The target is a DUF2789 domain-containing protein from Moraxella.

Target sequence: MLGDVEYTINELFAQLGLDDSDEAIEQFIKTHQLPGDVMLNQADFWNEKQKAFLNEEWRRDAVWSLVIDDLNERLHKEAM

Starting antibody Fv, numbered sequentially along each chain: VH: QITLKESGPTLVKPTQTLTLTCTVSGFSLTDYRLHWIRQPPGKALEWLGVIRLKDRKSYNAAFMSRLTITKDNSKNQVVLTMNNMDPVDTATYYCARSERDDPNIIYWGQGTLVTVSS VL: DIQMTQSPSSLSASVGDRVTITCKASQDITKYVAWYQQKPGKAPKLLIYDASNRHTGVPDRFSGSGYGTDFTFTISSLQPEDIATYFCQQNFNQQLTFGQGTKLEIK

Predicted structure:
Amino acid sequence: MLGDVEYTINELFAQLGLDDSDEAIEQFIKTHQLPGDVMLNQADFWNEKQKAFLNEEWRRDAVWSLVIDDLNERLHKEAM
Amino acid sequence: QITLKESGPTLVKPTQTLTLTCTVSGFSLTDYRLHWIRQPPGKALEWLGVIRLKDRKSYNAAFMSRLTITKDNSKNQVVLTMNNMDPVDTATYYCARSERDDPNIIYWGQGTLVTVSS
Amino acid sequence: DIQMTQSPSSLSASVGDRVTITCKASQDITKYVAWYQQKPGKAPKLLIYDASNRHTGVPDRFSGSGYGTDFTFTISSLQPEDIATYFCQQNFNQQLTFGQGTKLEIK
């Protein structure tokens, strides 16, 4: 399949305009844990552009959806 | 032409496992999300789950402990397995598909009624 | 998950009447509501998506509006063939949720 490229979590953070180093990502995940009933796209810490990107990519099951799933899972590690 | 057709048992006893198969034609399963949705007689539609891009799965939390959705691309089939059936699970079961980048559901199978009783 | 509360649960109206059905989401879902029509013994049919867009082939007497949490579905002039149950559905996230349905009858 042409264009079957999987994005990394580092690339997702860069796309969101965030520090994309491994250390920054681990710190973000540690400090932004979500309750089990709050999905990633419902979180209040996203700005409007970040939320719009996450919503559209996730609900459309677009090319970024797999790494967004991974981030959502990591943001719920303490609730699981 | 895009078609979806549900098949499987119409009668299941309590505690048994239900296995339903959705056979598709007119499109490639690798490129589209497929949903399972059920409707108890005279009641609301109830989304059960979806098999997504790269075979990722999302399940309704109320059912996730007893649901499995798998697919076999070579047979054009998506399979729903639901453990520990109960009379309240009596419903018409639908498989359904959206367009690739549009989560709105356009293509539905005809549905299959599954009755759970002794 | 996001709950969709639909009202009324049933409705009787005369041919030619304007019919309004509402749906309330438990959280802000922006425009991401769809409306489905289901005739007895049939699978649902998409009428409206993204709150206000008619799906291809849907008559212009069907319309929708709303943003955020409050959504409205309208039939401007009820026809006999519009007897059905109508469902709202959110697709803001990967946990699709249907409203309870509104059974529409002709009196």
């Amino acid at each position: 399949m042409l264009g079957d490229v999987e994005y990394t979590i580092n690339e997702l953070f860069a796309q969101l305009g965030l520090d994309d180093s491994d250390e920054a990502i681990e710190q973000f995940i540690k400090t932004h844990q979500l309750p089990g009933d709050v999905m990633l796209n419902q979180a209040d810490f996203w700005n409007e552009k970040q939320k719009a990107f996450l919503n559209e990519e996730w609900r459309r099951d677009a090319v970024w959806s797999l790494v967004i799933d991974d981030l959502n899972e990591r943001l719920h590690k303490e609730a699981m | 032409q895009i078609t979806l057709k549900e098949s499987g048992p119409t009668l299941v006893k309590p505690t048994q496992t239900l296995t339903l198969t959705c056979t598709v034609s007119g499109f490639s399963l690798t490129d589209y999300r497929l949903h399972w949705i059920r409707q108890p007689p005279g009641k609301a539609l109830e989304w059960l789950g979806v098999i997504r891009l790269k075979d990722r799965k999302s399940y309704n939390a109320a059912f996730m402990s007893r649901l499995t959705i798998t697919k076999d691309n070579s047979k054009n089939q998506v399979v729903l397995t639901m453990n520990n059936m109960d009379p309240v699970d009596t419903a018409t079961y639908y498989c359904a598909r959206s367009e690739r980048d549009d989560p709105n559901i356009i293509y539905w199978g005809q549905g299959t009624l599954v009755t759970v009783s002794s | 998950d996001i709950q969709m509360t639909q009202s009324p649960s049933s409705l009787s109206a005369s041919v030619g009447d304007r019919v309004t059905i509402t749906c309330k989401a438990s959280q802000d879902i922006t425009k991401y509501v769809a409306w489905y029509q289901q005739k007895p013994g049939k699978a649902p049919k998409l009428l409206i998506y993204d709150a206000s867009n008619r799906h291809t082939g849907v008559p212009d007497r069907f319309s929708g509006s709303g943003y955020g949490t409050d959504f409205t579905f309208t039939i401007s002039s009820l026809q006999p063939e519009d007897i059905a149950t109508y469902f709202c559905q959110q697709n803001f996230n990967q946990q699709l949720t249907f409203g309870q349905g509104t059974k529409l009858e002709i009196k």

All structures and mutation effects are computed from modelled interfaces, not measured by experiment.

The first mutant is heavy R52H/R56Y. Heavy R52 forms salt bridges with target D61 and D69, while heavy R56 pairs with D69 and lies against target L66. Per the model, the pair probably lowers affinity for the target. No reliable pose emerges, but removing positive charge beside the aspartates is a plausible cause.

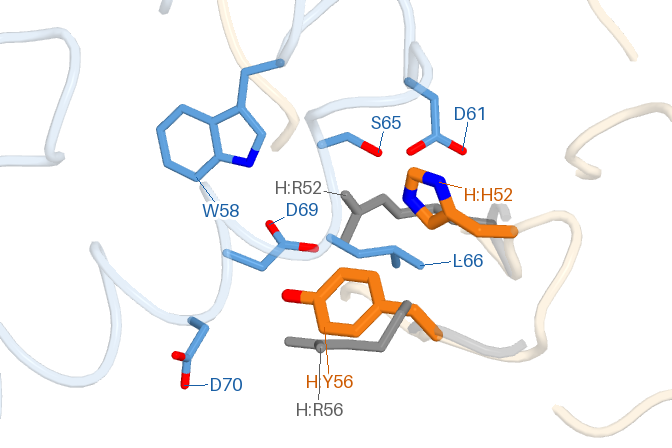
Heavy R52H/R56Y overlaid on the parent pose near target D61, L66 and D69, with old side chains gray, new ones orange and target residues blue. Dashes in these pictures mark polar contacts in a single prediction; the discussion ignores those that don't recur across predictions.

Heavy R33W/L53H/P103Q alters all three heavy loops. R33 hydrogen-bonds to the backbone of target R59 and R60, L53 grazes target D61 and L66, and P103 rests on target R59. Incorporating these mutations is predicted to reduce affinity. The mutant cannot be placed with confidence, so contacts do not explain the loss.

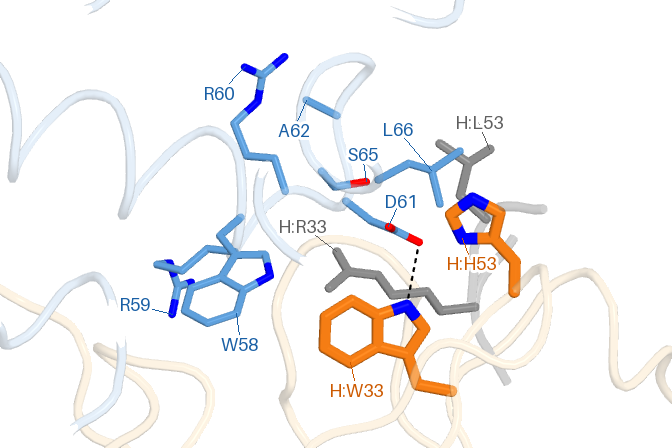
Heavy R33W/L53H near target R59, R60, D61 and L66.

Heavy R56S with light Q27T replaces an arginine paired with target D69 and a glutamine hydrogen-bonded to target Q42. In silico, this should not alter affinity. Heavy S56 hydrogen-bonds to D69, light T27 makes no lasting contact, and the light F92 backbone gains a bond to target N55. The new bonds may offset those lost. The parent sequence stays.

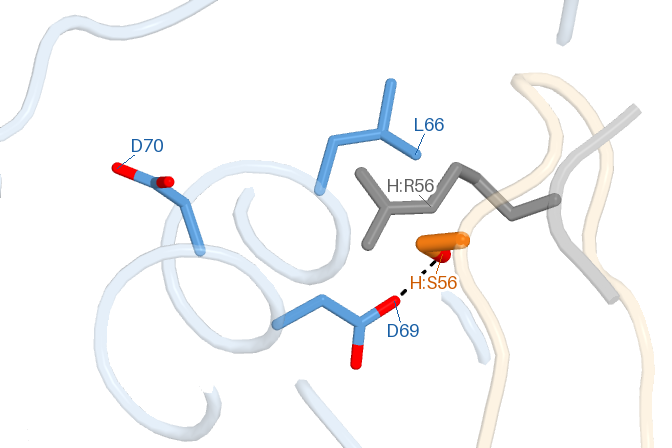
Heavy R56S near target L66, D69 and D70.

Heavy P103S with light F92P changes residues that lie against target R59 and N55, respectively. For this variant, the modelled interface binds about as well as the parent's, and neither mutation is kept. Heavy S103 only brushes R59, while the light P92 backbone bonds to target N41, perhaps an even trade.

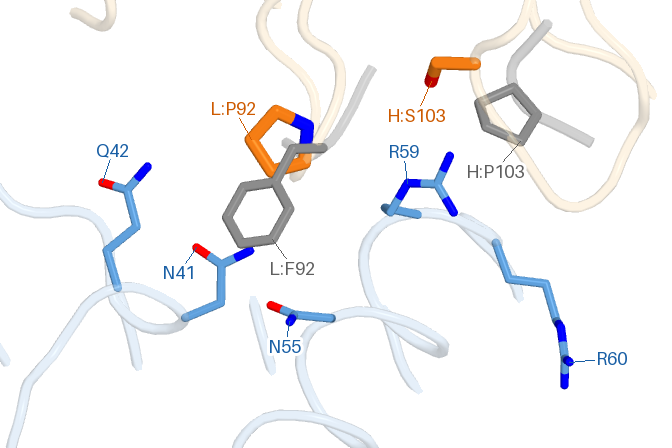
Light F92P and heavy P103S near target N41, N55 and R59.

Next is heavy R33E with light N91Q/F92S. Heavy R33 contacts target R59 through D61, light N91 hydrogen-bonds to R59, and light F92 touches target N55. Per the model, the combination probably lowers affinity. There is no dependable pose, though a glutamate near target D61 could be repelled.

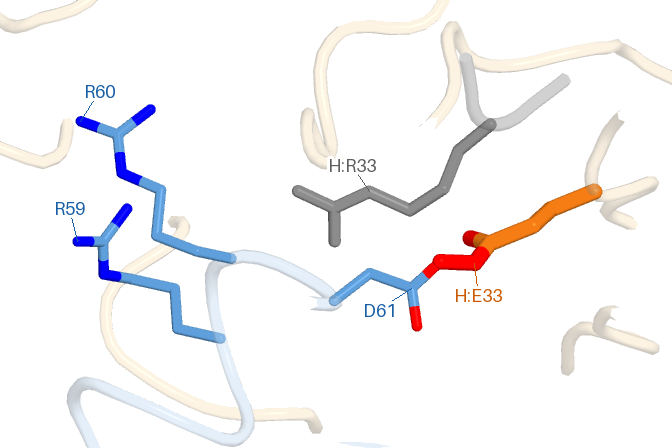
Heavy R33E near target R59, R60 and D61.

Heavy L53I/S58Y/D101E changes loosely engaged positions: L53 skims target D61 and L66, S58 has no stable partner, and D101 hardly reaches target R60. Incorporating these mutations is predicted to boost affinity greatly, and the mutant becomes the parent sequence. The pose shifts. Heavy I53 packs against D61 and L66, and heavy Y58 covers target M39, W58 and D69, hydrogen-bonding to the last. Heavy E101 and R33 gain salt bridges with target R60 and D61, respectively. The longer reach of tyrosine and glutamate likely helps, although no mutation is tested alone.

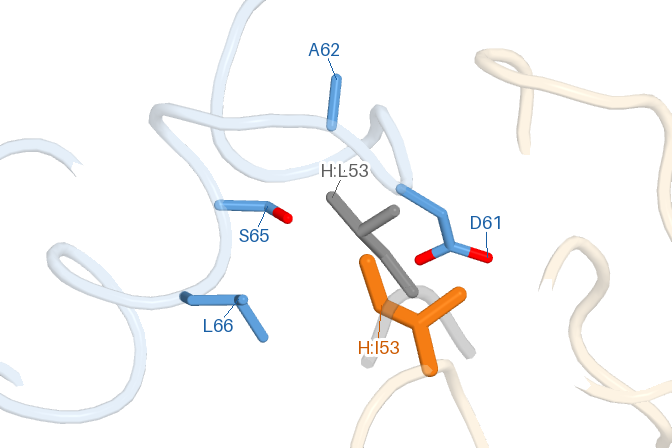
Heavy L53I near target D61, A62, S65 and L66.

Heavy R33Q with light K31T replaces the arginine now paired with target D61 and a lysine that just reaches target E56. In silico, this should lower affinity. Heavy Q33 still touches D61 but lacks the salt bridge and the bond to the target R59 backbone, while light T31 has no steady partner. The missing arginine is the likelier cause.

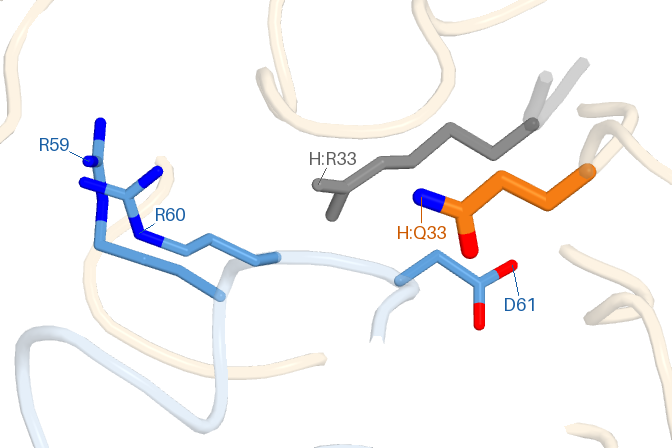
Heavy R33Q near target R59, R60 and D61.

Heavy R33M/E101D changes the salt-bridge partners of target D61 and R60. For this variant, the modelled interface binds worse. Heavy M33 keeps only packing against D61, and heavy D101 scarcely meets R60. Methionine has no charge and aspartate is a carbon shorter than glutamate, which probably explains why both bridges disappear.

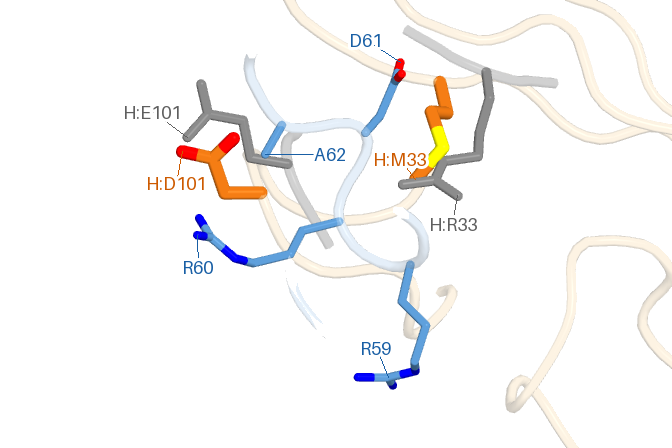
Heavy R33M/E101D near target R59, R60, D61 and A62.

In heavy K54Y with light Q95R, the outgoing lysine pairs with target E6 and touches target L66, and the glutamine rests on target M39. Per the model, the pair probably boosts affinity, and both mutations join the parent sequence. Heavy Y54 keeps L66 but gives up the salt bridge, light R95 stays on M39, and the heavy R33 backbone gains a bond to target D61. An aromatic ring may suit the leucine surface, but the contacts do not clearly explain the gain.

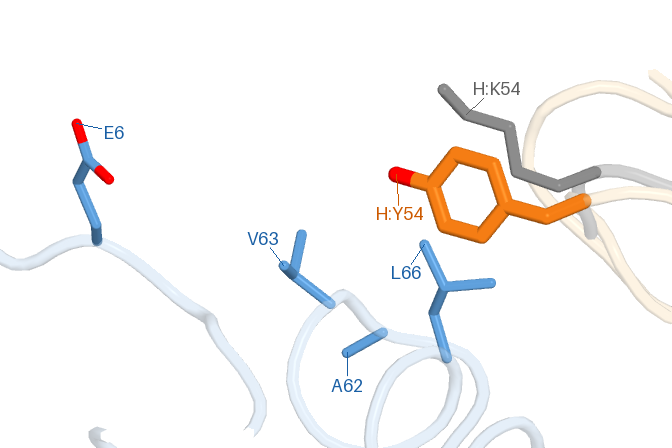
Heavy K54Y near target E6, A62, V63 and L66.

Heavy R52K/P103G follows. R52 bridges target D61 and D69 and bonds to the backbone of target W58 and R60, while P103 sits against target R59. Incorporating the pair is predicted to boost affinity, and it is carried forward. Heavy K52 keeps the D69 bridge and bonds to target S65. The backbones of heavy G103 and D102 now bond to R59, which loses its bonds to light N91. Replacing proline frees a backbone NH and adds flexibility, which may let the loop fit more closely.

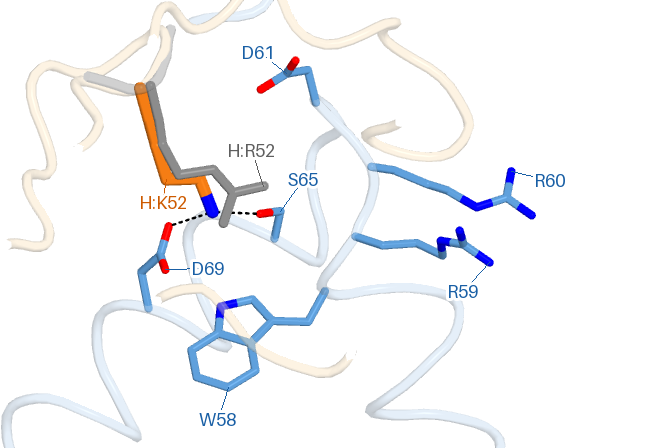
Heavy R52K near target D61, S65 and D69.

Heavy Y32M/R100L centres on target D61, which Y32 grazes and R100 holds through packing and a backbone-to-backbone hydrogen bond. In silico, this should lower affinity sharply. Heavy M32 has no stable contact, and heavy L100 keeps only the packing. Heavy E101 also loses its bridge to target R60, and heavy G103 its bond to target R59, suggesting that CDR-H3 as a whole is unsettled.

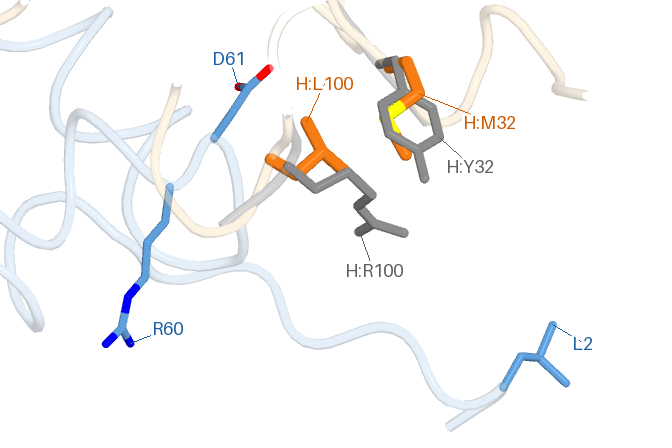
Heavy Y32M/R100L near target L2, R60 and D61.

Heavy R33M/Y58S/R100K replaces two arginines that contact target D61 and the tyrosine on target M39 and D69. For this variant, the interface is predicted to bind far worse. No trustworthy pose results, so blaming the lost charge and aromatic packing remains an inference.

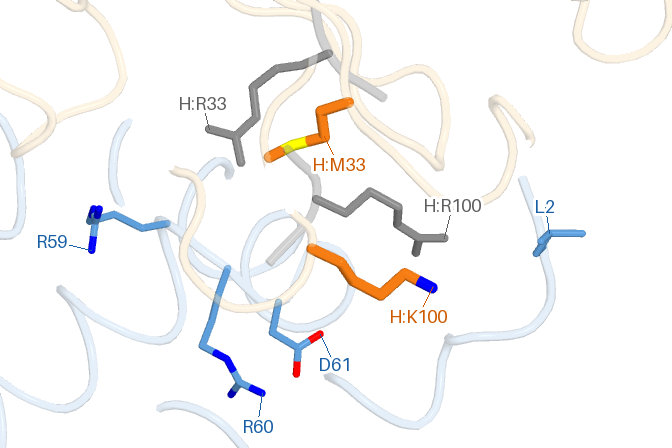
Heavy R33M/R100K near target R59, R60 and D61.

Heavy K52R/I53L restores two starting residues. K52 contacts target S65 and D69, and I53 touches target D61. Per the model, the reversion probably does not alter affinity, so the parent sequence stays. Heavy R52 again bridges D61 and D69, and heavy L53 lies against target L2 and D61. Both positions seem to tolerate conservative swaps, hinting that their earlier companion mutations drove the gains.

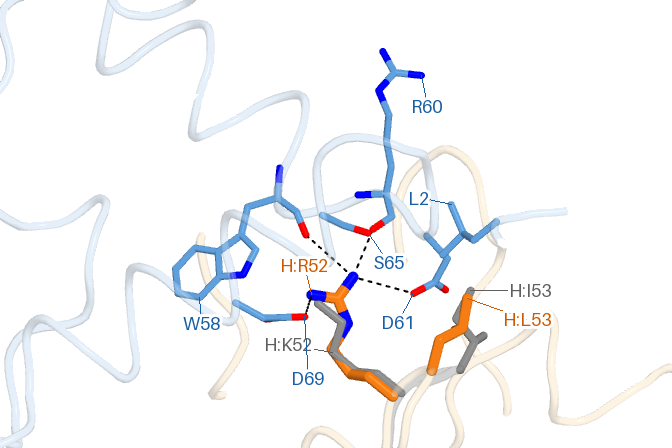
Heavy K52R/I53L near target L2, D61, S65 and D69.

In heavy Y58F/R100K, the outgoing tyrosine touches target M39 and hydrogen-bonds to target D69, while the arginine contacts target D61. Incorporating the pair is expected to reduce affinity. Heavy F58 preserves the packing but loses the hydrogen bond, whereas heavy K100 keeps the arginine's contacts. This points to the missing hydroxyl, though a cost from lysine is not excluded.

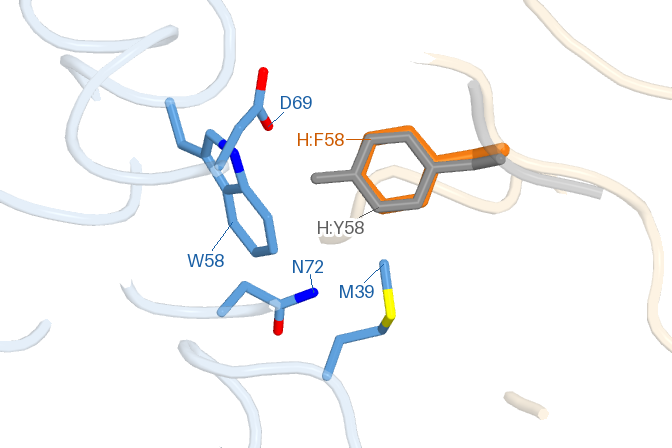
Heavy Y58F near target M39, W58, D69 and N72.

Heavy R33Y with light N91R replaces the arginine bonded to target R59 and D61 and an asparagine now only brushing R59. In silico, this should lower affinity greatly. Heavy Y33 hydrogen-bonds to D61 without a salt bridge, and light R91 brings positive charge close to R59. Heavy E101 and G103 also lose their bonds to the target. Repulsion and lost charge pairing probably combine.

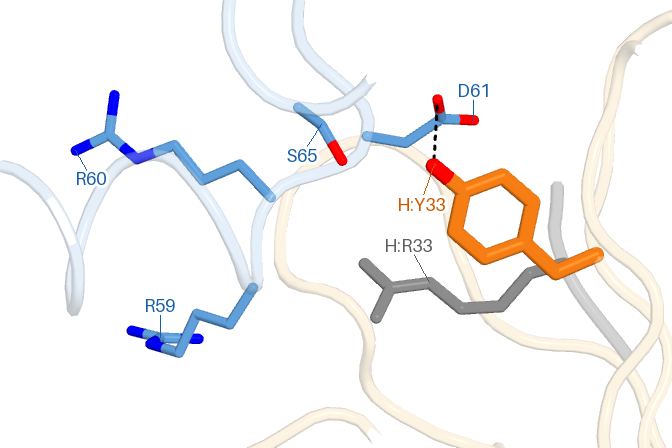
Heavy R33Y near target R59, R60, D61 and S65.

The best design carries heavy R52K/L53I/K54Y/S58Y/D101E/P103G and light Q95R. Its interface is confidently modelled, and it is predicted to bind far better than the starting Fv.

Final sequence: VH: QITLKESGPTLVKPTQTLTLTCTVSGFSLTDYRLHWIRQPPGKALEWLGVIKIYDRKYYNAAFMSRLTITKDNSKNQVVLTMNNMDPVDTATYYCARSEREDGNIIYWGQGTLVTVSS VL: DIQMTQSPSSLSASVGDRVTITCKASQDITKYVAWYQQKPGKAPKLLIYDASNRHTGVPDRFSGSGYGTDFTFTISSLQPEDIATYFCQQNFNQRLTFGQGTKLEIK

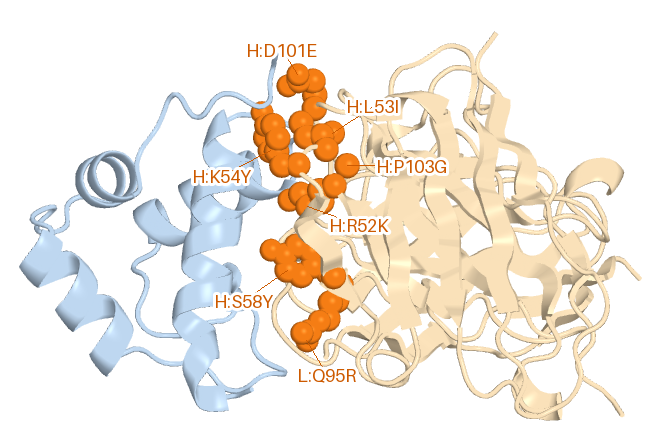
The final complex, with the target pale blue, the binder pale orange and side chains that differ from the start as orange spheres.

The predictions favor a binder that complements both the charges and the backbone of target R59, R60 and D61. That means arginine at heavy 33 for D61, glutamate at heavy 101 to reach R60, and light D50 opposite R59, with heavy R100 and G103 supplying backbone hydrogen bonds. Around target D69, they favor lysine or arginine at heavy 52 and tyrosine at heavy 58, whose ring also covers target M39. Nonpolar packing comes from isoleucine or leucine at heavy 53 and tyrosine at heavy 54, while heavy 56 and light 27 and 92 appear more tolerant.

Because the mutations come in groups, these assignments are inferences. The predictions argue against replacing heavy R33 or R100, shortening heavy E101, removing the hydroxyl of heavy Y58, or placing a positive charge at light 91 beside target R59.